# Fitting a nanobody to the side of a helix bundle

A helical surface poses a mixed chemical problem. Greasy side chains sit beside charged and polar ones, and a binder has to cover the former without leaving the latter buried and unpaired. Here the target was a four helix bundle protein from Prevotella melaninogenica, possibly a single domain of it, and the binder was a nanobody. All structures and binding effects below were inferred by computation, not observed.

Target sequence: MVQAARSGKQNIAEGCAASTTSAETEIKLVNVARASLQELLIDYEDYLRVRDLTKWEINDRRAIVARHVCAKHNESSFYRNAIQVRTDETIANIAITLIYQEDVILRKYLDHIKEDFIKHGGIREQMTRARIEYRNKQ

Starting nanobody: QVQLQESGGGLVQAGGSLRLSCAASGNISSINILGWYRQAPGKEREFVAGILRGHTLYADSVKGRFTISRDNAKNTVYLQMNSLKPEDTAVYYCAAVNLITMEKYWGQGTQVTVSS

Structure prediction before any mutation:
């Protein structure tokens, strides 16, 4: 039994190699990061629930301020300094707010990669299409 | 205004090691260095290794030999390349993205040559 697939052996082998395009790789990396954010979100939510602490509602003034600050600052050193003197409840709620904001950013990037890939196709697919068109004009 | 500077390339014997660095400078507040790509003569640019939010991904051809890492304080990403083979010979490019604007940035590249 040959290792290549029975139908289209060469094309299947080449297709497997082509599955590692830049867009597909970035999508995979972003999705792993988003899954990690969801796990972290659950951990903070559990921390609040187990201790009978309050989770801020989406329209809480403190959540609104945290989202506004997040839009201007994304470096960890800024936030590390801000949390040194605050309660566990406040720290957890800031973290939850920032996780939501980060996920929005990653979702938008994911959508951008997918849209760009669809509009332009894969580089390999575009080059193949151009070669076919050139041959047909000969 | 964002600049990516690769360094650490060079000539090395097969089986040897090199460490590449990619540093971002300029207006870097929203810049995320995603990782490394390479392009050998006559071939398409291909993915080598990526890193995002502490998660890593490797091309099958380098898995187990290459290690990507990030120093967040320096906004620098490293590629440790061990057990180098002649087929690793290529220009290595780092890539970054501004996650707010979706702009993608490439370094100028650093040559890695592995002699047999």
């Amino acid at each position: 039994m040959v290792q290549a697939a029975r139908s289209g052996k060469q094309n299947i082998a080449e297709g497997c190699a082509a599955s590692t395009t830049s867009a597909e790789t970035e999508i995979k990396l972003v999705n792993v990061a988003r899954a990690s954010l969801q796990e972290l979100l659950i951990d903070y939510e559990d921390y609040l629930r187990v201790r009978d602490l309050t989770k801020w509602e989406i329209n809480d003034r403190r959540a609104i301020v945290a989202r506004h600050v997040c839009a201007k600052h994304n470096e960890s050193s800024f936030y590390r300094n801000a949390i040194q003197v605050r309660t566990d409840e406040t720290i957890a709620n800031i973290a939850i707010t920032l996780i939501y904001q980060e996920d929005v950013i990653l979702r938008k990037y994911l959508d951008h990669i997918k849209e760009d890939f669809i509009k332009h196709g894969g580089i390999r697919e575009q080059m193949t299409r151009a070669r076919i068109e050139y041959r047909n004009k000969q | 205004q964002v600049q990516l500077q690769e360094s650490g390339g060079g000539l090395v014997q097969a089986g040897g090691s090199l460490r590449l660095s990619c540093a971002a400078s300029g207006n870097i507040s929203s810049i995320n260095i995603l990782g490394w790509y390479r392009q050998a003569p006559g071939k398409e640019r291909e993915f080598v290794a990526g890193i995002l939010r502490g998660h890593t991904l490797y091309a099958d051809s380098v898995k187990g030999r290459f290690t990507i890492s990030r120093d967040n304080a320096k906004n620098t990403v490293y590629l440790q390349m061990n057990s180098l083979k002649p087929e690793d010979t290529a220009v290595y490019y780092c890539a970054a993205v501004n996650l707010i604007t979706m702009e993608k940035y490439w370094g100028q590249g650093t040559q890695v040559t592995v002699s047999s």

Residues are numbered sequentially along each chain, not by an antibody scheme. At the start, the binder's CDR2 lay across the target helix running from T25 to S36, with framework residues Y37 and F47 alongside. CDR3 covered target I105, K108, Y109 and H112. Salt bridges joined binder R53 to target E102 and binder K104 to target E26. Each mutant was built on the running best and compared with it.

## S29N+S30A+L57F+I100W

Predicted binding was far weaker with S29N+S30A+L57F+I100W. In CDR1, the backbone of S29 had hydrogen-bonded to target N74, which binder S30 grazed. CDR2's L57 had rested on target T25, K28 and L29, and CDR3's I100 had brushed target I105. The mutant could not be placed reliably. The new aromatic rings may have crowded the interface, but no replacement was tested alone.

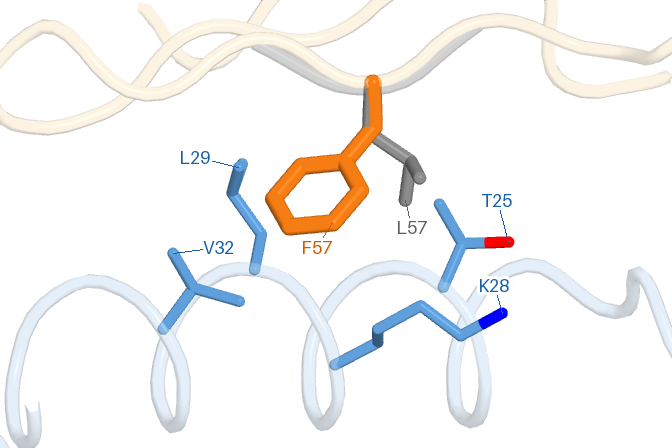
L57F laid onto the earlier pose, with the old side chain gray, the new one orange, and target T25, K28, L29 and V32 blue. The close-ups each come from a single predicted structure, whose polar contacts are dashed; the text counts only contacts that most of the models share.

## S30G+L34M

The CDR1 pair S30G+L34M was predicted to improve binding and became the running best. Binder G30 grazed target N74 as serine had, while M34 lost leucine's faint contacts with target E26, L29 and Y109. Binder Y37 also lost its hydrogen bond to target E26, and CDR2 shed some packing. These contacts did not explain the gain.

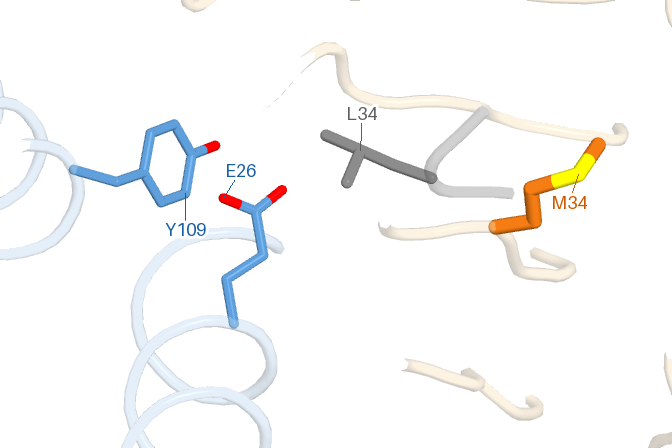
L34M beside target E26 and Y109.

## L57I

L57I lowered predicted affinity. In the running best, this CDR2 leucine lay against target T25 and K28, whereas isoleucine met K28 and L29. The two side chains are isomers, but isoleucine branches nearer the backbone, which may have cost it the reach to T25.

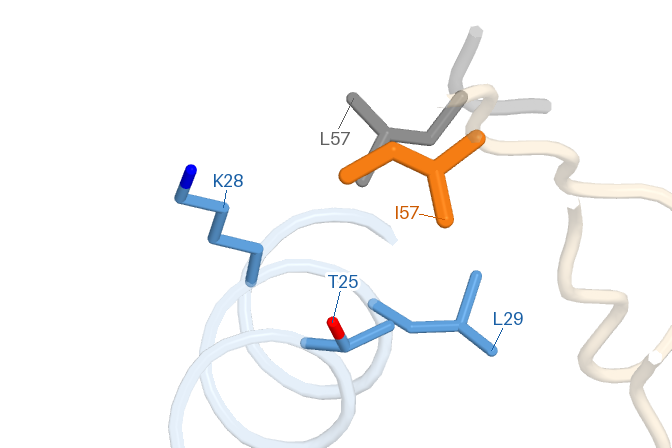
L57I with target T25, K28 and L29.

## V97F

With V97F, predicted binding was much weaker. The small CDR3 valine had nestled against target Y109, and the mutant had no dependable pose. A rigid phenyl ring probably fitted poorly between Y109 and the target's charged E26.

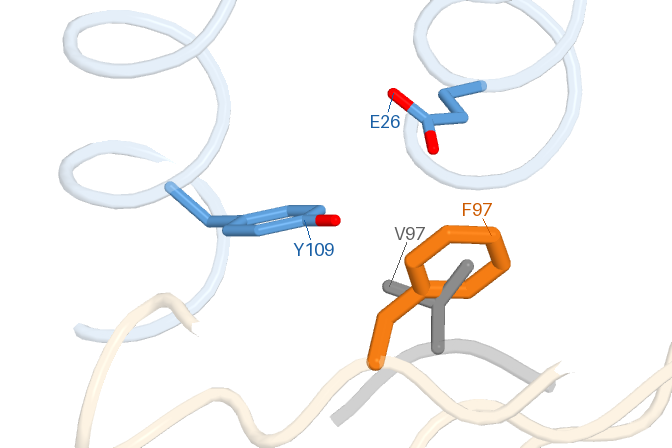
V97F near target E26 and Y109.

## S29T+G50K+L52T+I100H

S29T+G50K+L52T+I100H was predicted to impair binding severely, and its placement was uncertain. Binder S29 had no lasting target contact by then. In CDR2, however, G50 had skimmed target L29 and L52 had covered target L29, V30 and A33, while CDR3's I100 leaned on target I105. Bringing charged or polar groups to these greasy patches was a plausible cause, though the replacements could not be separated.

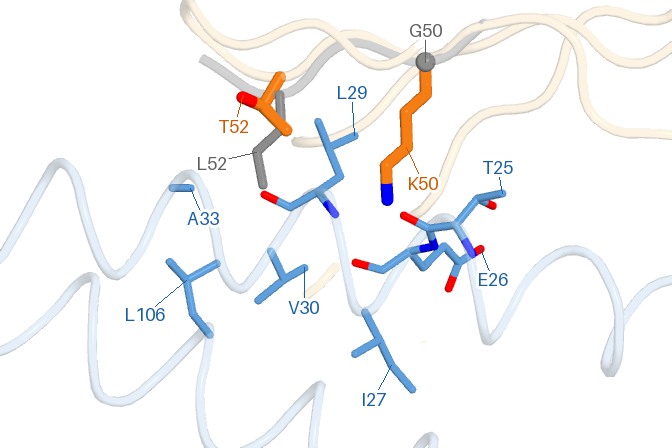
L52T and G50K laid onto the earlier pose, near target L29, V30 and A33.

## N32M

Predicted affinity was higher with N32M, which became the running best. Neither asparagine nor methionine at this CDR1 position held a steady target contact. Its neighbours gained them instead: binder I31 settled on target E102 and I105, and binder I33 on target E26. Binder R53 stopped packing against target E102 but kept the salt bridge. Methionine seemed to act indirectly, perhaps by reshaping the loop.

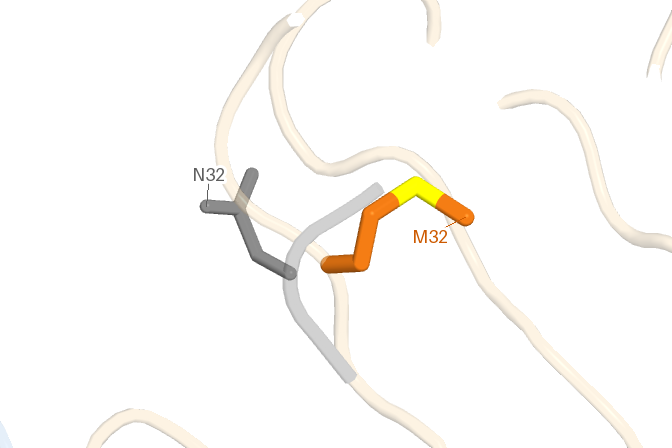
N32M with the old binder laid onto the new pose and no target residue close enough to draw.

## I31G+H55N+V97T+M102F

I31G+H55N+V97T+M102F left predicted affinity about the same and was not kept. The pose shifted, and glycine gave up binder I31's contacts with target E102 and I105. In CDR2, N55 covered target V32 and A33 as histidine had. In CDR3, T97 stayed against target Y109 and added a hydrogen bond to target E26, while F102 took over methionine's place on target Y109 and H112. Gains and losses may have cancelled.

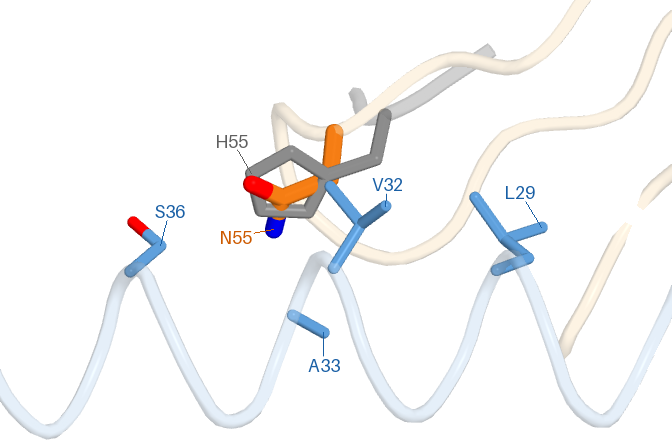
H55N among target L29, V32, A33 and S36.

## L99P

Predicted binding was weaker for L99P. The CDR3 leucine had lain on target Y109, and proline touched both Y109 and I105. The pose moved, however, and binder I33 left target E26 for Y109. Proline restricts the backbone, so a distorted loop may have outweighed the added contact.

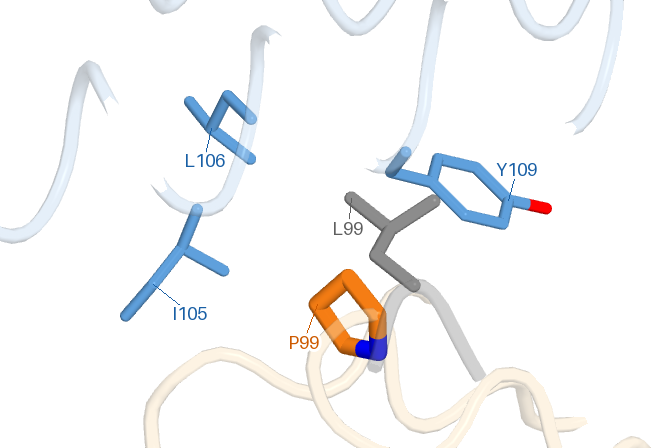
L99P with target I105, L106 and Y109.

## H55L+K104L

H55L+K104L sharply lowered predicted affinity and yielded no trustworthy pose. CDR2's H55 had covered target V32 and A33, and CDR3's K104 had formed the salt bridge with target E26. Leucine cannot pair with a carboxylate, which made the lost charge a likely culprit, although H55L may have contributed.

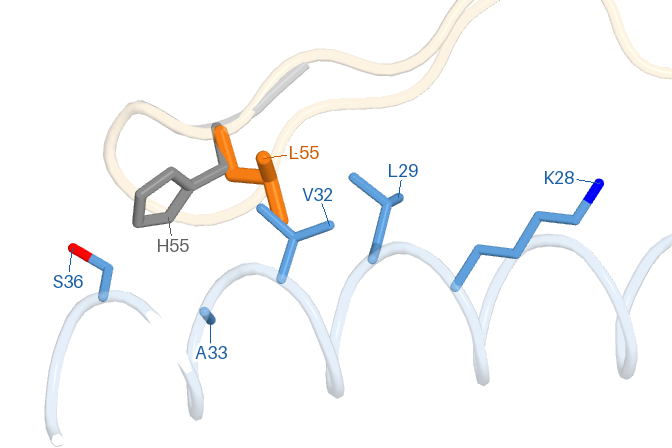
H55L laid onto the earlier pose, near target V32, A33 and S36.

## I33H+V97Y+L99V+M102L

For I33H+V97Y+L99V+M102L, predicted binding was far weaker. In CDR1, H33 abandoned isoleucine's contact with target E26, lying on target L29 and Y109 and hydrogen-bonding to the latter. The new CDR3 residues all still touched Y109, with V99 also reaching target I105 and L102 retaining target H112. Yet the pose shifted: binder I31 lost target E102 and I105, and binder I100 lost I105. Crowding around Y109 may have pried those contacts loose.

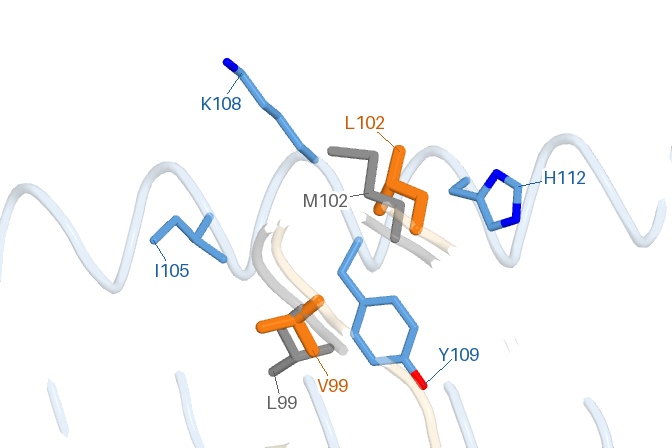
M102L and L99V near target I105, Y109 and H112, with the old binder laid onto the new pose.

## I28V

I28V made no appreciable difference to predicted binding and was dropped. This CDR1 position had no steady target contact with either side chain, so trimming a carbon presumably mattered little.

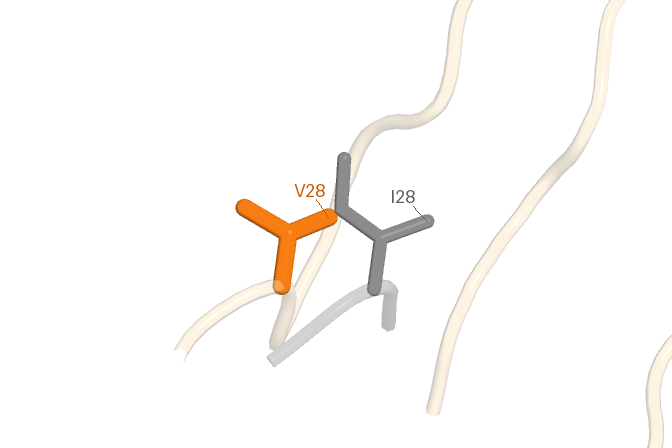
I28V, with no target residue close enough to draw.

## K104R

Predicted affinity was essentially unchanged by K104R, so lysine stayed. Arginine preserved CDR3's salt bridge with target E26 and added a hydrogen bond to target S22. Either positive side chain seemed to serve, and the extra bond brought no evident benefit.

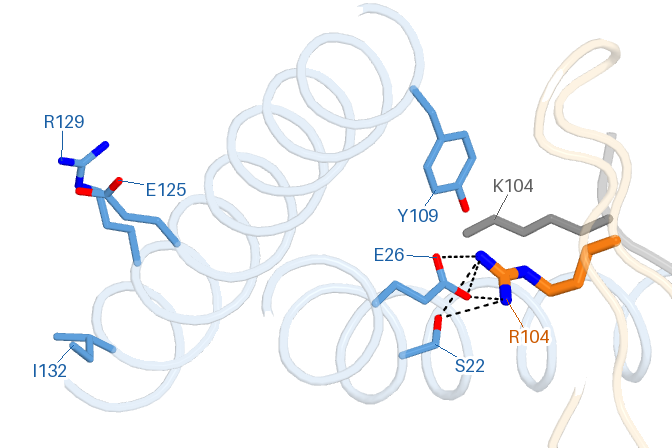
K104R near target S22, E26 and Y109.

## I100Y

I100Y was predicted to impair binding. Tyrosine lay against target I105 as the CDR3 isoleucine had, but the pose changed. Binder L99 gained I105, while binder I33 traded target E26 for Y109 and binder I31 lost target E102 and I105. The larger ring apparently kept its own contact at CDR1's expense.

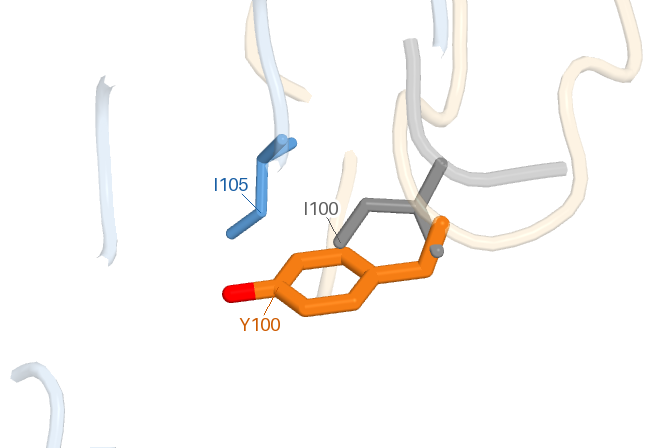
I100Y against target I105.

## I33V+I100F

Predicted affinity was much lower with I33V+I100F. The shortened binder V33 left target E26 and only brushed target L29 and Y109, while binder F100 stayed on target I105. In the shifted pose, binder R53, H55 and L99 gained packing on target E102, S36 and I105, respectively, but binder I31 again lost its hold. This echoed I100Y, though valine's share of the damage was unknown.

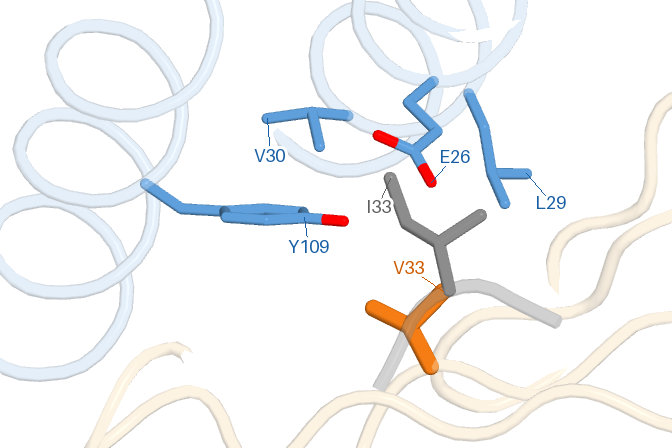
I33V near target E26, L29, V30 and Y109.

## R53L+H55N+V97T+M102F

Predicted binding was stronger for R53L+H55N+V97T+M102F, which became the running best. In CDR2, L53 gave up the salt bridge with target E102 and only lightly touched target L37, E102 and L106. The pose shifted, with binder N55 on target V32 and A33 and binder F102 on target Y109 and H112. Binder T97 lay on Y109 and hydrogen-bonded to target E26.

The latter three replacements had been neutral in the predictions when combined with I31G. Keeping binder I31, introducing L53, or both could therefore have made the difference. The salt bridge, at least, appeared dispensable.

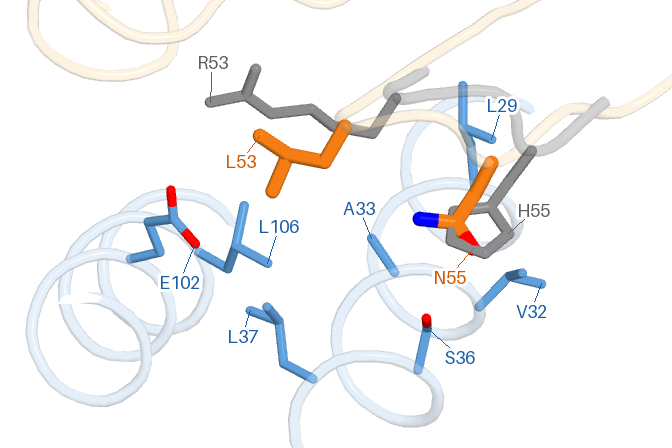
H55N and R53L near target V32, A33, L37, E102 and L106.

## T97R

T97R left predicted binding much as it was, and threonine remained. In CDR3, arginine lay against target E26 and Y109, exchanging threonine's hydrogen bond to E26 for a salt bridge and adding a hydrogen bond to Y109. Its tolerance suggested that phenylalanine's difficulty here had been rigidity or lack of polarity more than size.

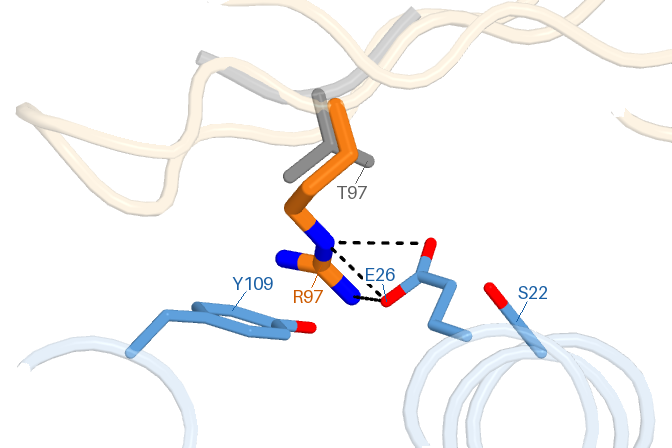
T97R with target S22, E26 and Y109.

## I100V

With I100V, predicted affinity held roughly steady, and the replacement was not adopted. Valine kept CDR3's contact with target I105. A compact aliphatic group seemed sufficient where tyrosine had disturbed the pose.

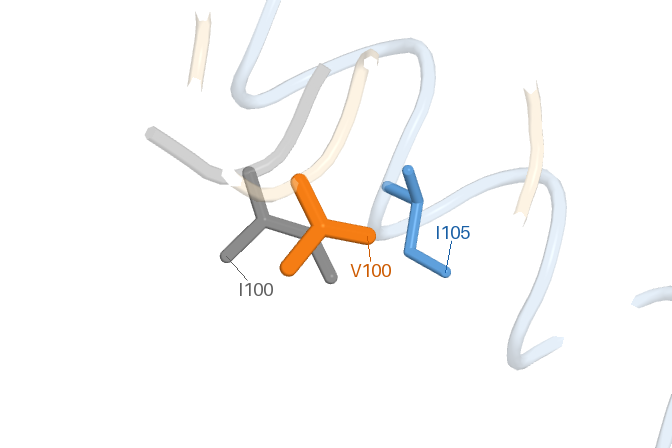
I100V against target I105.

## F102L

F102L had little effect on predicted binding, so phenylalanine was retained. Leucine covered the same target residues, Y109 and H112, suggesting that this CDR3 position could use hydrophobic bulk without an aromatic ring.

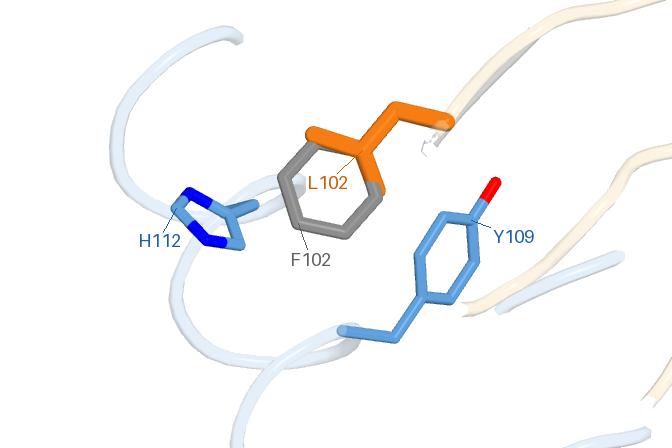
F102L beside target Y109 and H112, with the old binder laid onto the new pose.

## The resulting design

The overall best carried S30G+N32M+L34M+R53L+H55N+V97T+M102F. Its predicted binding was far stronger than that of the starting nanobody, although its modelled interface was only moderately certain.

Final nanobody: QVQLQESGGGLVQAGGSLRLSCAASGNISGIMIMGWYRQAPGKEREFVAGILLGNTLYADSVKGRFTISRDNAKNTVYLQMNSLKPEDTAVYYCAATNLITFEKYWGQGTQVTVSS

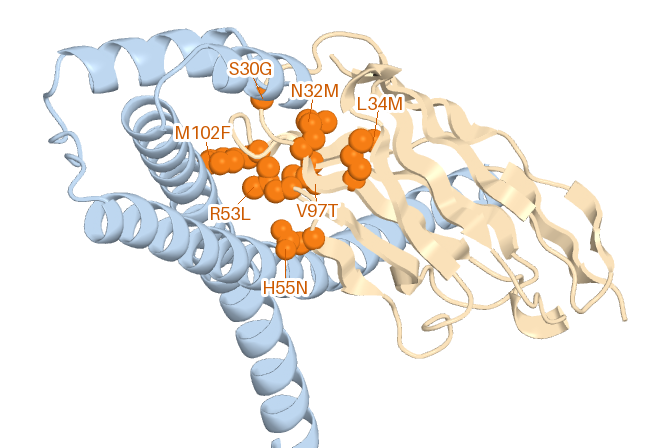
The whole final complex, with the target pale blue, the binder pale orange and side chains that differ from the start as orange spheres.

## What this target wanted from a binder

The predictions favored hydrophobic cover on two helices. On one, binder L52 covered target L29, V30 and A33, and binder L57, preferred over isoleucine, covered target T25, K28 and L29. Binder Y37, F47 and N55 flanked them. On the other, binder I31 and a compact isoleucine or valine at 100 met target I105, while binder L99 and a phenylalanine or leucine at 102 lay on target Y109.

At target E26, the favored designs offered a positive lysine or arginine at binder position 104, with threonine or arginine at 97 and I33 packed alongside. Target E102 did not appear to need a salt bridge. Behind the contact surface, methionine was favored at binder position 32.

The predictions argued against aromatic rings at binder positions 97 and 100 and proline at 99. With less certainty, they also disfavored polar groups against the target's L29 patch and removal of the charge at binder position 104. Added contacts were a poor guide when a replacement also dislodged CDR1.